# Single replacements in an antibody Fv against a HARE-type HTH protein

The target was an HTH HARE-type domain-containing protein from Planctomycetota.

Target sequence: MQRELDRRLSQVDELVAERESLLARLEELDSQIAAAGGPAGPGRPRKVSGRRTRSAGRARGTGVGRKRPKNSMSLAEAMQKLLRNKTMSVTEIASAVQKAGYRTNAENFRTIVNQTLIKDDRFKKVARGQYTAA

Starting Fv, numbered sequentially along each chain: VH: QVQLVQSGAEVKKPGASVKVSCKAFGYNFTSKFIHWVRQAPGQGLEWVGWIYPGSGNTKYAQKFQGRVTMTRDTSISTAYMELSRLRSDDTAVYYCARRNKIGLYEMFGVWGQGTMVTVSS VL: DIQMTQSPSSVSASVGDRVTIACRASQDISKNLNWYQQRPGKAPQLLIYAASTLQSGVPSRFSGSGSGTDFTLTINSLQPEDFATYYCQQMIRPVITFGGGTKLEIK

In silico complex, binder last:
Amino acid sequence: MQRELDRRLSQVDELVAERESLLARLEELDSQIAAAGGPAGPGRPRKVSGRRTRSAGRARGTGVGRKRPKNSMSLAEAMQKLLRNKTMSVTEIASAVQKAGYRTNAENFRTIVNQTLIKDDRFKKVARGQYTAA
Amino acid sequence: QVQLVQSGAEVKKPGASVKVSCKAFGYNFTSKFIHWVRQAPGQGLEWVGWIYPGSGNTKYAQKFQGRVTMTRDTSISTAYMELSRLRSDDTAVYYCARRNKIGLYEMFGVWGQGTMVTVSS
Amino acid sequence: DIQMTQSPSSVSASVGDRVTIACRASQDISKNLNWYQQRPGKAPQLLIYAASTLQSGVPSRFSGSGSGTDFTLTINSLQPEDFATYYCQQMIRPVITFGGGTKLEIK
Repeated sequence: MQRELDRRLSQVDELVAERESLLARLEELDSQIAAAGGPAGPGRPRKVSGRRTRSAGRARGTGVGRKRPKNSMSLAEAMQKLLRNKTMSVTEIASAVQKAGYRTNAENFRTIVNQTLIKDDRFKKVARGQYTAA
Repeated sequence: QVQLVQSGAEVKKPGASVKVSCKAFGYNFTSKFIHWVRQAPGQGLEWVGWIYPGSGNTKYAQKFQGRVTMTRDTSISTAYMELSRLRSDDTAVYYCARRNKIGLYEMFGVWGQGTMVTVSS
Repeated sequence: DIQMTQSPSSVSASVGDRVTIACRASQDISKNLNWYQQRPGKAPQLLIYAASTLQSGVPSRFSGSGSGTDFTLTINSLQPEDFATYYCQQMIRPVITFGGGTKLEIK
């Protein structure tokens, strides 16, 4: 039962990563079409890419209504430290980085970890559902 | 727009060292890996190693461990590769290349023009 | 380390021909395979990434296919500018490896 849940979460992570790759390619094609004088495409859905100045599911930078936890390093830096010479799944990273002291109020923190792995050059996939720092 | 510009050709004696530079333009230098790849005359491409300019962290191919040092100067967006105790079989064109990541896929999307290093007695 | 084997090492062809170049990885690399074109005296240039995705500005006569261990670069209707050396490359493991190259020459 636990292994089945982990397998399903890993499959979702793979699909999210693949979707992000296709959306990045779509943005590239839209730019090429525009440069050639073609019509604007529908584009990437804004909410999928997210505004990286804000954590998913909460506002950032204004302080209106709630206070973000302070951290001595960014999530990417904390993940990089955690993954030095180690390989982990998204679920393992999300758990271990918090156990190592990274503070977060995000309800969807696992998703934020997955997006960080996809977007940040310091991380790479080495097998299905397995990530490390480069 | 995105561009890597390398230092000029070098001629060296065996036993000397060479330091090749790679200046980056048009992107955030500290956020992208720089790899070094060499090509001996008439031969294929051979990976030398990488540096992450944001931290200065490096990784070298085993063949070059102990002879190669990669550094950077973030104030001028420049990466360096130094190869010591040169041998005649180090004669090659040395390329820097920027690693891109799109989704989970990595590739060398931008290359420097190459620096010819000739090692001869 | 993952060995990358290209075949053939060279091929002669005429303008207008269809050419296929093979690349084999010693281990499953999924779609983490790149193709580079190197014209004489020039730096390599990215042609295809993720096994089959064309880099911006690459003509549609180029295509890539494969996943796992076996990959193919196909050039339809060769043009004079396509006579170059082609390299495959894996980038899933910390140590980067290239295929030995395939030199495409004019017949």

All effects were derived by comparing predicted interfaces, so structures and outcomes alike were computed rather than measured.

## 1. H:G103E

H:G103E placed a glutamate in CDR-H3 of the heavy chain (H:), where glycine had grazed S21 and I118 of the target (whose residues carry no prefix). The predicted hold on the target was looser than that of the starting Fv, which remained the reference. No reliable pose was obtained, but this position may have had little room for a charged side chain, or needed glycine's backbone flexibility.

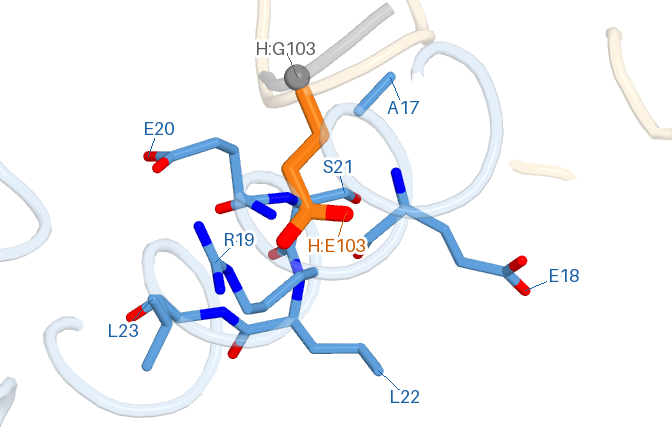
H:G103E laid onto the reference pose near target A17 to L23, with the old residue in gray, the new side chain in orange and target residues in blue. These views use one predicted model apiece and draw its polar contacts as dashes; the text follows the consensus of the predictions, so the two can differ.

## 2. H:Y52Q

In CDR-H2, H:Y52Q exchanged a tyrosine that lay against target R122 for glutamine. This made for a worse predicted binder and was not retained. The variant could not be placed with confidence. An aromatic ring offers arginine a broad, flat surface, which a flexible amide probably could not reproduce.

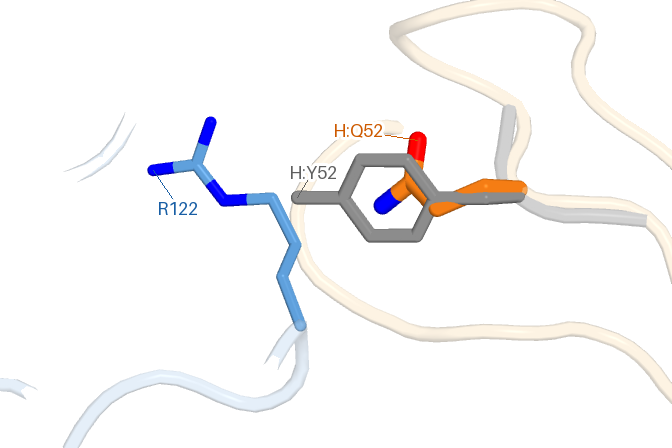
H:Y52Q superimposed on the reference pose, with target R122.

## 3. H:K101M

H:K101M replaced a CDR-H3 lysine that hydrogen-bonded to the target backbone at L117, I118, D120 and F123 and rested against I118 and D121. Versus the reference, the variant was predicted to bind worse and was set aside. Its pose was uncertain. The lysine's ammonium group probably capped carbonyls exposed at the end of a target helix, whereas methionine, though similar in shape, has no side-chain donor.

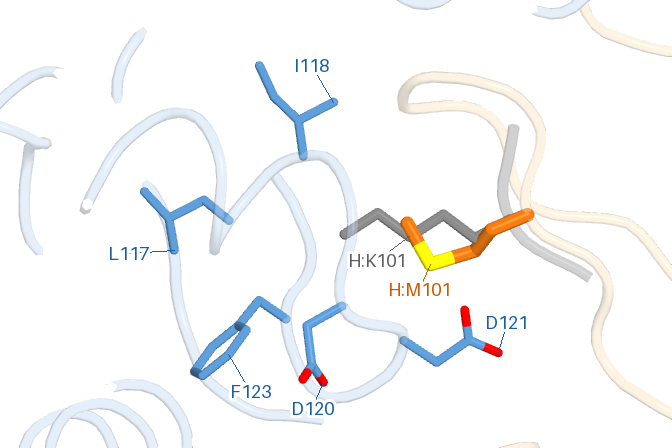
H:K101M laid onto the reference pose, with target L117, I118, D120, D121 and F123.

## 4. H:E106L

H:E106L put leucine in place of a CDR-H3 glutamate that leaned on target K124. The reference remained the better binder in the prediction. No dependable pose emerged, although losing a negative charge beside the lysine was a plausible cause.

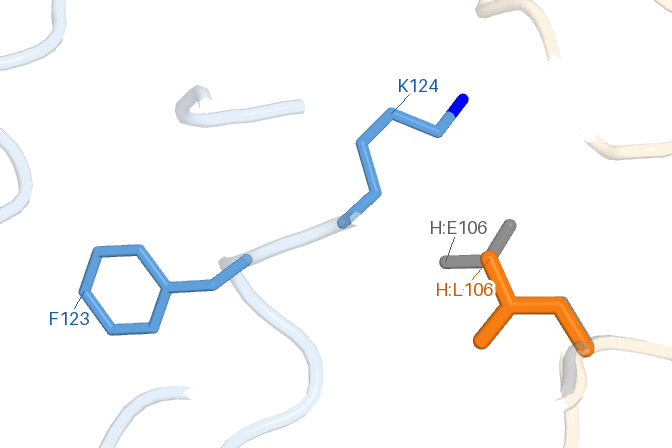
H:E106L superimposed on the reference pose, with target F123 and K124.

## 5. L:R93S

In the light chain (L:), L:R93S shortened a CDR-L3 arginine that hydrogen-bonded to the backbone of target V126. The predicted hold became far tighter, and this variant became the reference.

The serine only brushed K124. Elsewhere, H:Y52 gained contact with A134 and H:N57 formed hydrogen bonds to R84 and the A134 backbone, while H:K101 lost its packing against D121. The benefit probably came from removing a bulky cation near target K124 and K125, which may have let the Fv settle more favorably.

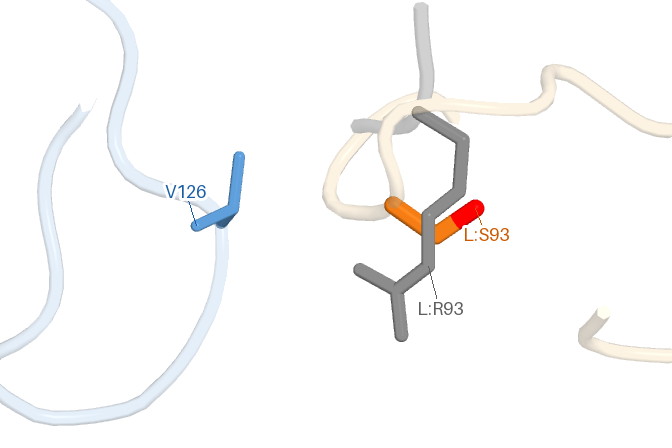
L:R93S with target V126.

## 6. H:N57F

H:N57F replaced the CDR-H2 asparagine that touched target A134 and hydrogen-bonded to its backbone and to R84. The result was an essentially unchanged predicted binder, and the reference was kept.

Phenylalanine lay against Q80 and R84. The L:I92 backbone gained a hydrogen bond to K124, and H:Y52 lost contact with A134. The new interactions apparently offset those given up.

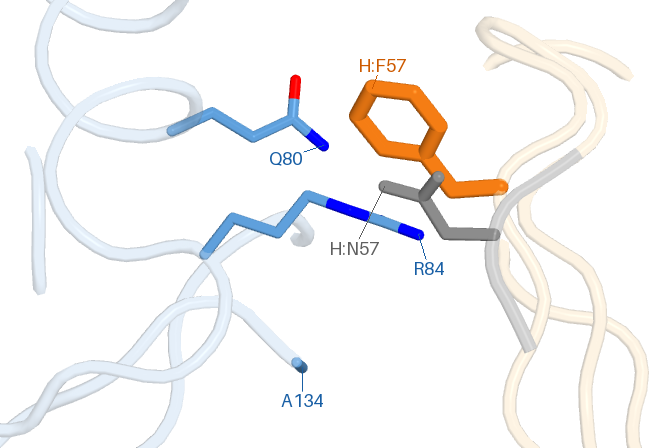
L-shaped or otherwise, the side chains of H:N57F are shown with target Q80, R84 and A134.

## 7. L:M91T

L:M91T introduced threonine in CDR-L3, where the methionine's backbone hydrogen-bonded to target K124. The variant was predicted to bind better than the reference and was carried forward.

The backbone bond persisted, while H:N57 gained packing against R84 and H:K101 regained it against D121. Since the direct contact was unchanged, the smaller, neutral side chain may have acted indirectly, by adjusting how the loops fitted together.

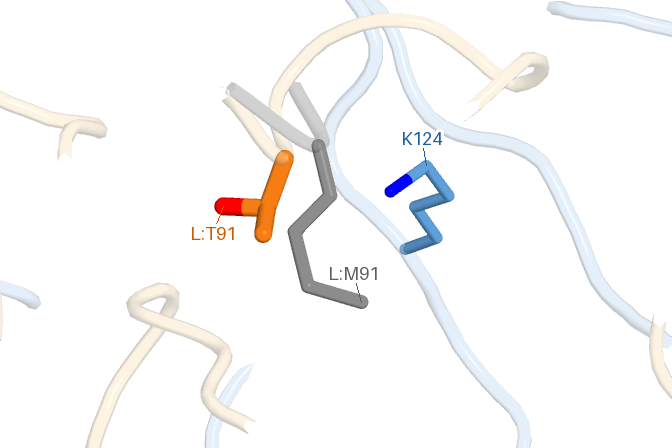
L:M91T with target K124.

## 8. H:L104I

H:L104I altered the branching of a CDR-H3 residue nestled among target A17, I118, K125 and Y131. In the prediction, the variant outperformed the reference as a binder, and it took over that role.

Isoleucine kept the I118 and K125 contacts, and its backbone hydrogen-bonded to S21. H:K101 gained a bond to the I118 backbone and H:I102 met A24, while H:Y52 and H:N57 lost their contacts with A134. Better seating of CDR-H3 against the target helices probably outweighed these losses.

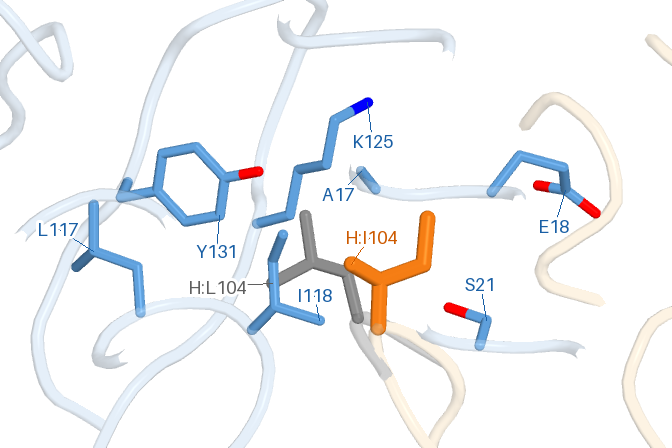
L104I in the heavy chain, among target A17, S21, I118, K125 and Y131.

## 9. H:I104Q

H:I104Q put a polar amide where isoleucine had touched target I118 and K125 and bonded to S21 through its backbone. The computed hold was neither appreciably tighter nor looser, so isoleucine stayed.

Glutamine kept the backbone bond and the K125 packing, and added hydrogen bonds to E18, S21 and K125. H:Y52 and H:N57 also recovered their A134 contacts. The cost of desolvating polar groups, together with lost packing against I118, may have cancelled these gains.

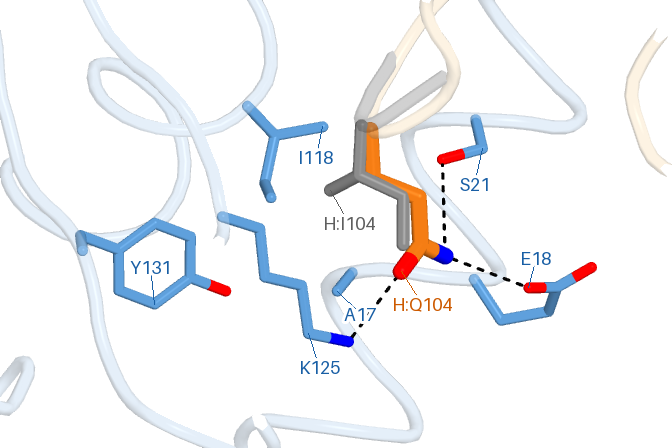
H:I104Q with target E18, S21, I118 and K125.

## 10. H:N57D

H:N57D gave a negative charge to the CDR-H2 position that now rested against target R84. This made for a binder of about the same predicted strength and was not adopted.

Aspartate only skimmed Q80 and R84 and formed no salt bridge. H:K32 lost its packing against D121, and H:R99 its bond to the F123 backbone. With three different side chains faring alike, position 57 seemed to contribute little specific binding.

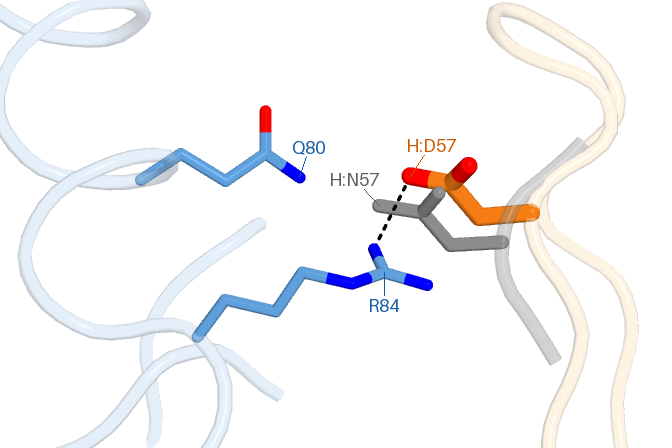
H:N57D with target Q80 and R84.

## 11. H:Y105N

H:Y105N replaced a CDR-H3 tyrosine that hydrogen-bonded to target E18 and covered both E18 and S21. Versus the reference, the variant was expected to bind worse and was dropped. Asparagine kept only a glancing contact with S21, and was probably too short to span the helix face as the ring and its hydroxyl had.

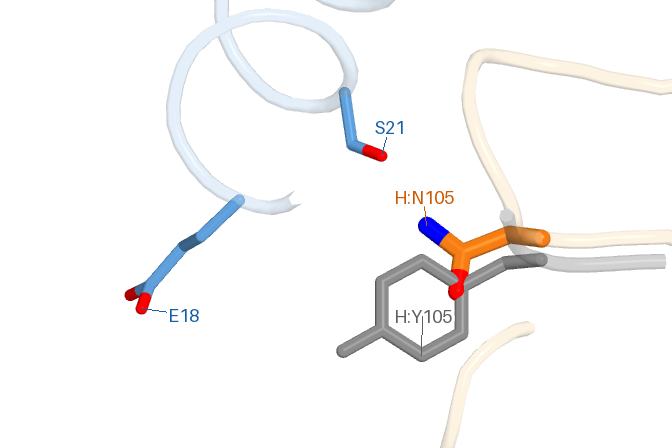
H:Y105N with target E18 and S21.

## 12. H:E106V

H:E106V substituted valine for the CDR-H3 glutamate, which in this reference both lay against target K124 and formed a salt bridge with it. The reference remained by far the better predicted binder. The variant gave no trustworthy pose. Valine and leucine both removed the carboxylate, suggesting that charge pairing with K124 mattered more than nonpolar contact.

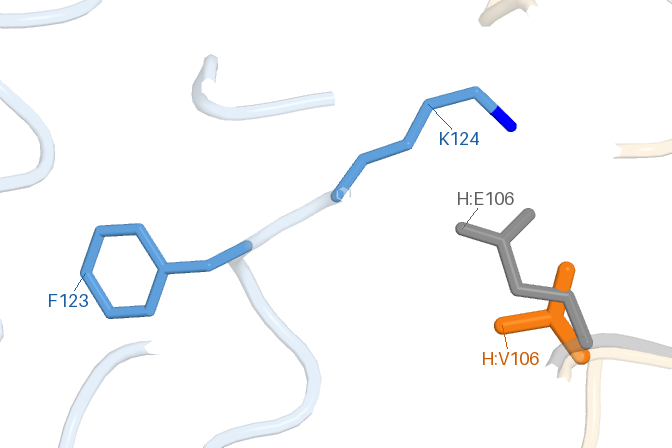
H:E106V laid onto the reference pose, with target F123 and K124.

## 13. L:T91D

L:T91D placed aspartate at the CDR-L3 position whose backbone hydrogen-bonded to target K124. The modelled hold was far looser, and threonine was retained.

The backbone bond survived, and only the packing of H:I104 against I118 was lost, so the contacts hardly explained so large an effect. A carboxylate may have been costly to bury between the loops, particularly with H:E106 already paired with K124.

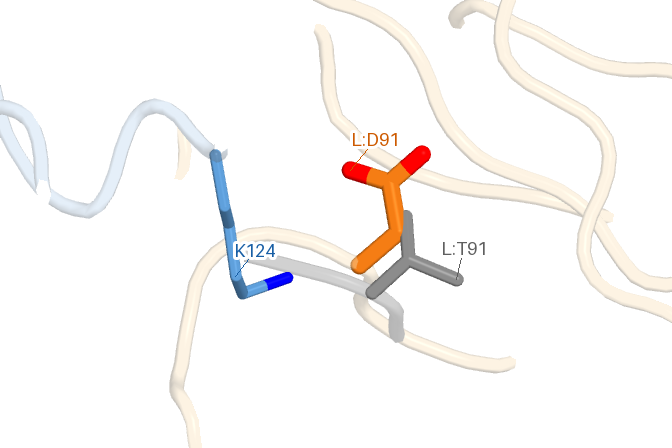
L:T91D with target K124.

## 14. H:K32N

In CDR-H1, H:K32N replaced a lysine that lay against target D121 and formed a salt bridge with it. This made for a far worse predicted binder, and the reference stood.

Asparagine scarcely reached D121, and H:R99 lost its hydrogen bond to the F123 backbone. Both the length and the charge of lysine were probably needed to secure this acidic target loop.

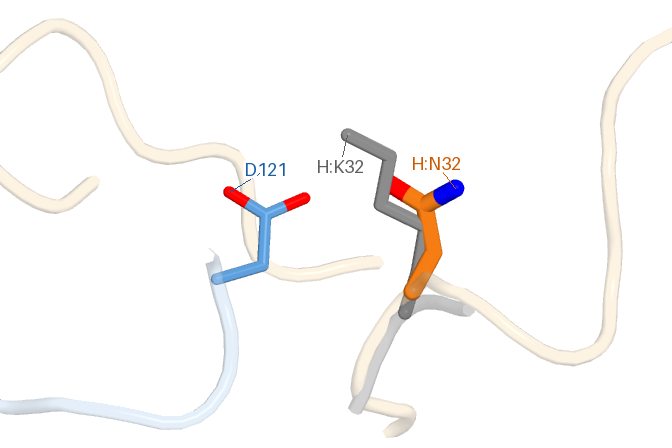
H:K32N with target D121.

## Final design and interface preferences

The best design carried H:L104I/L:M91T/L:R93S and was predicted to bind far better than the starting Fv, with a confidently modelled interface.

Final Fv: VH: QVQLVQSGAEVKKPGASVKVSCKAFGYNFTSKFIHWVRQAPGQGLEWVGWIYPGSGNTKYAQKFQGRVTMTRDTSISTAYMELSRLRSDDTAVYYCARRNKIGIYEMFGVWGQGTMVTVSS VL: DIQMTQSPSSVSASVGDRVTIACRASQDISKNLNWYQQRPGKAPQLLIYAASTLQSGVPSRFSGSGSGTDFTLTINSLQPEDFATYYCQQTISPVITFGGGTKLEIK

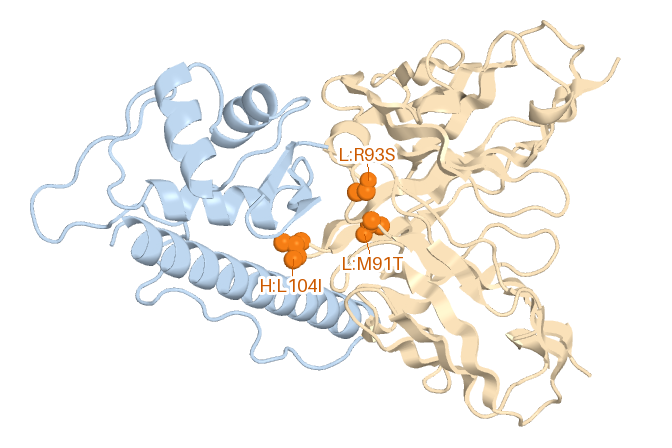
The final complex, with the target in pale blue, the binder in pale orange and the side chains of H:L104I/L:M91T/L:R93S as orange spheres.

The predictions favored a binder that gripped target L117 to K124 with well-placed charges: lysine at H:32 for D121, lysine at H:101 for the backbone at the helix end, and glutamate at H:106 for K124. Tyrosines were preferred at H:52, against R122, and at H:105, against E18 and S21. At H:104, isoleucine and glutamine served about equally, each with a backbone bond to S21. Near K124 to V126, the favored CDR-L3 residues were small and neutral, threonine at L:91 and serine at L:93. H:57 tolerated amide, aromatic and acidic side chains.

The predictions disfavored neutralizing any of the three charged anchors, trading either tyrosine for an amide, and replacing H:G103 with glutamate. Arginine at L:93 and aspartate at L:91 were especially costly, so a nearby target lysine was not in itself a reason to add an acid.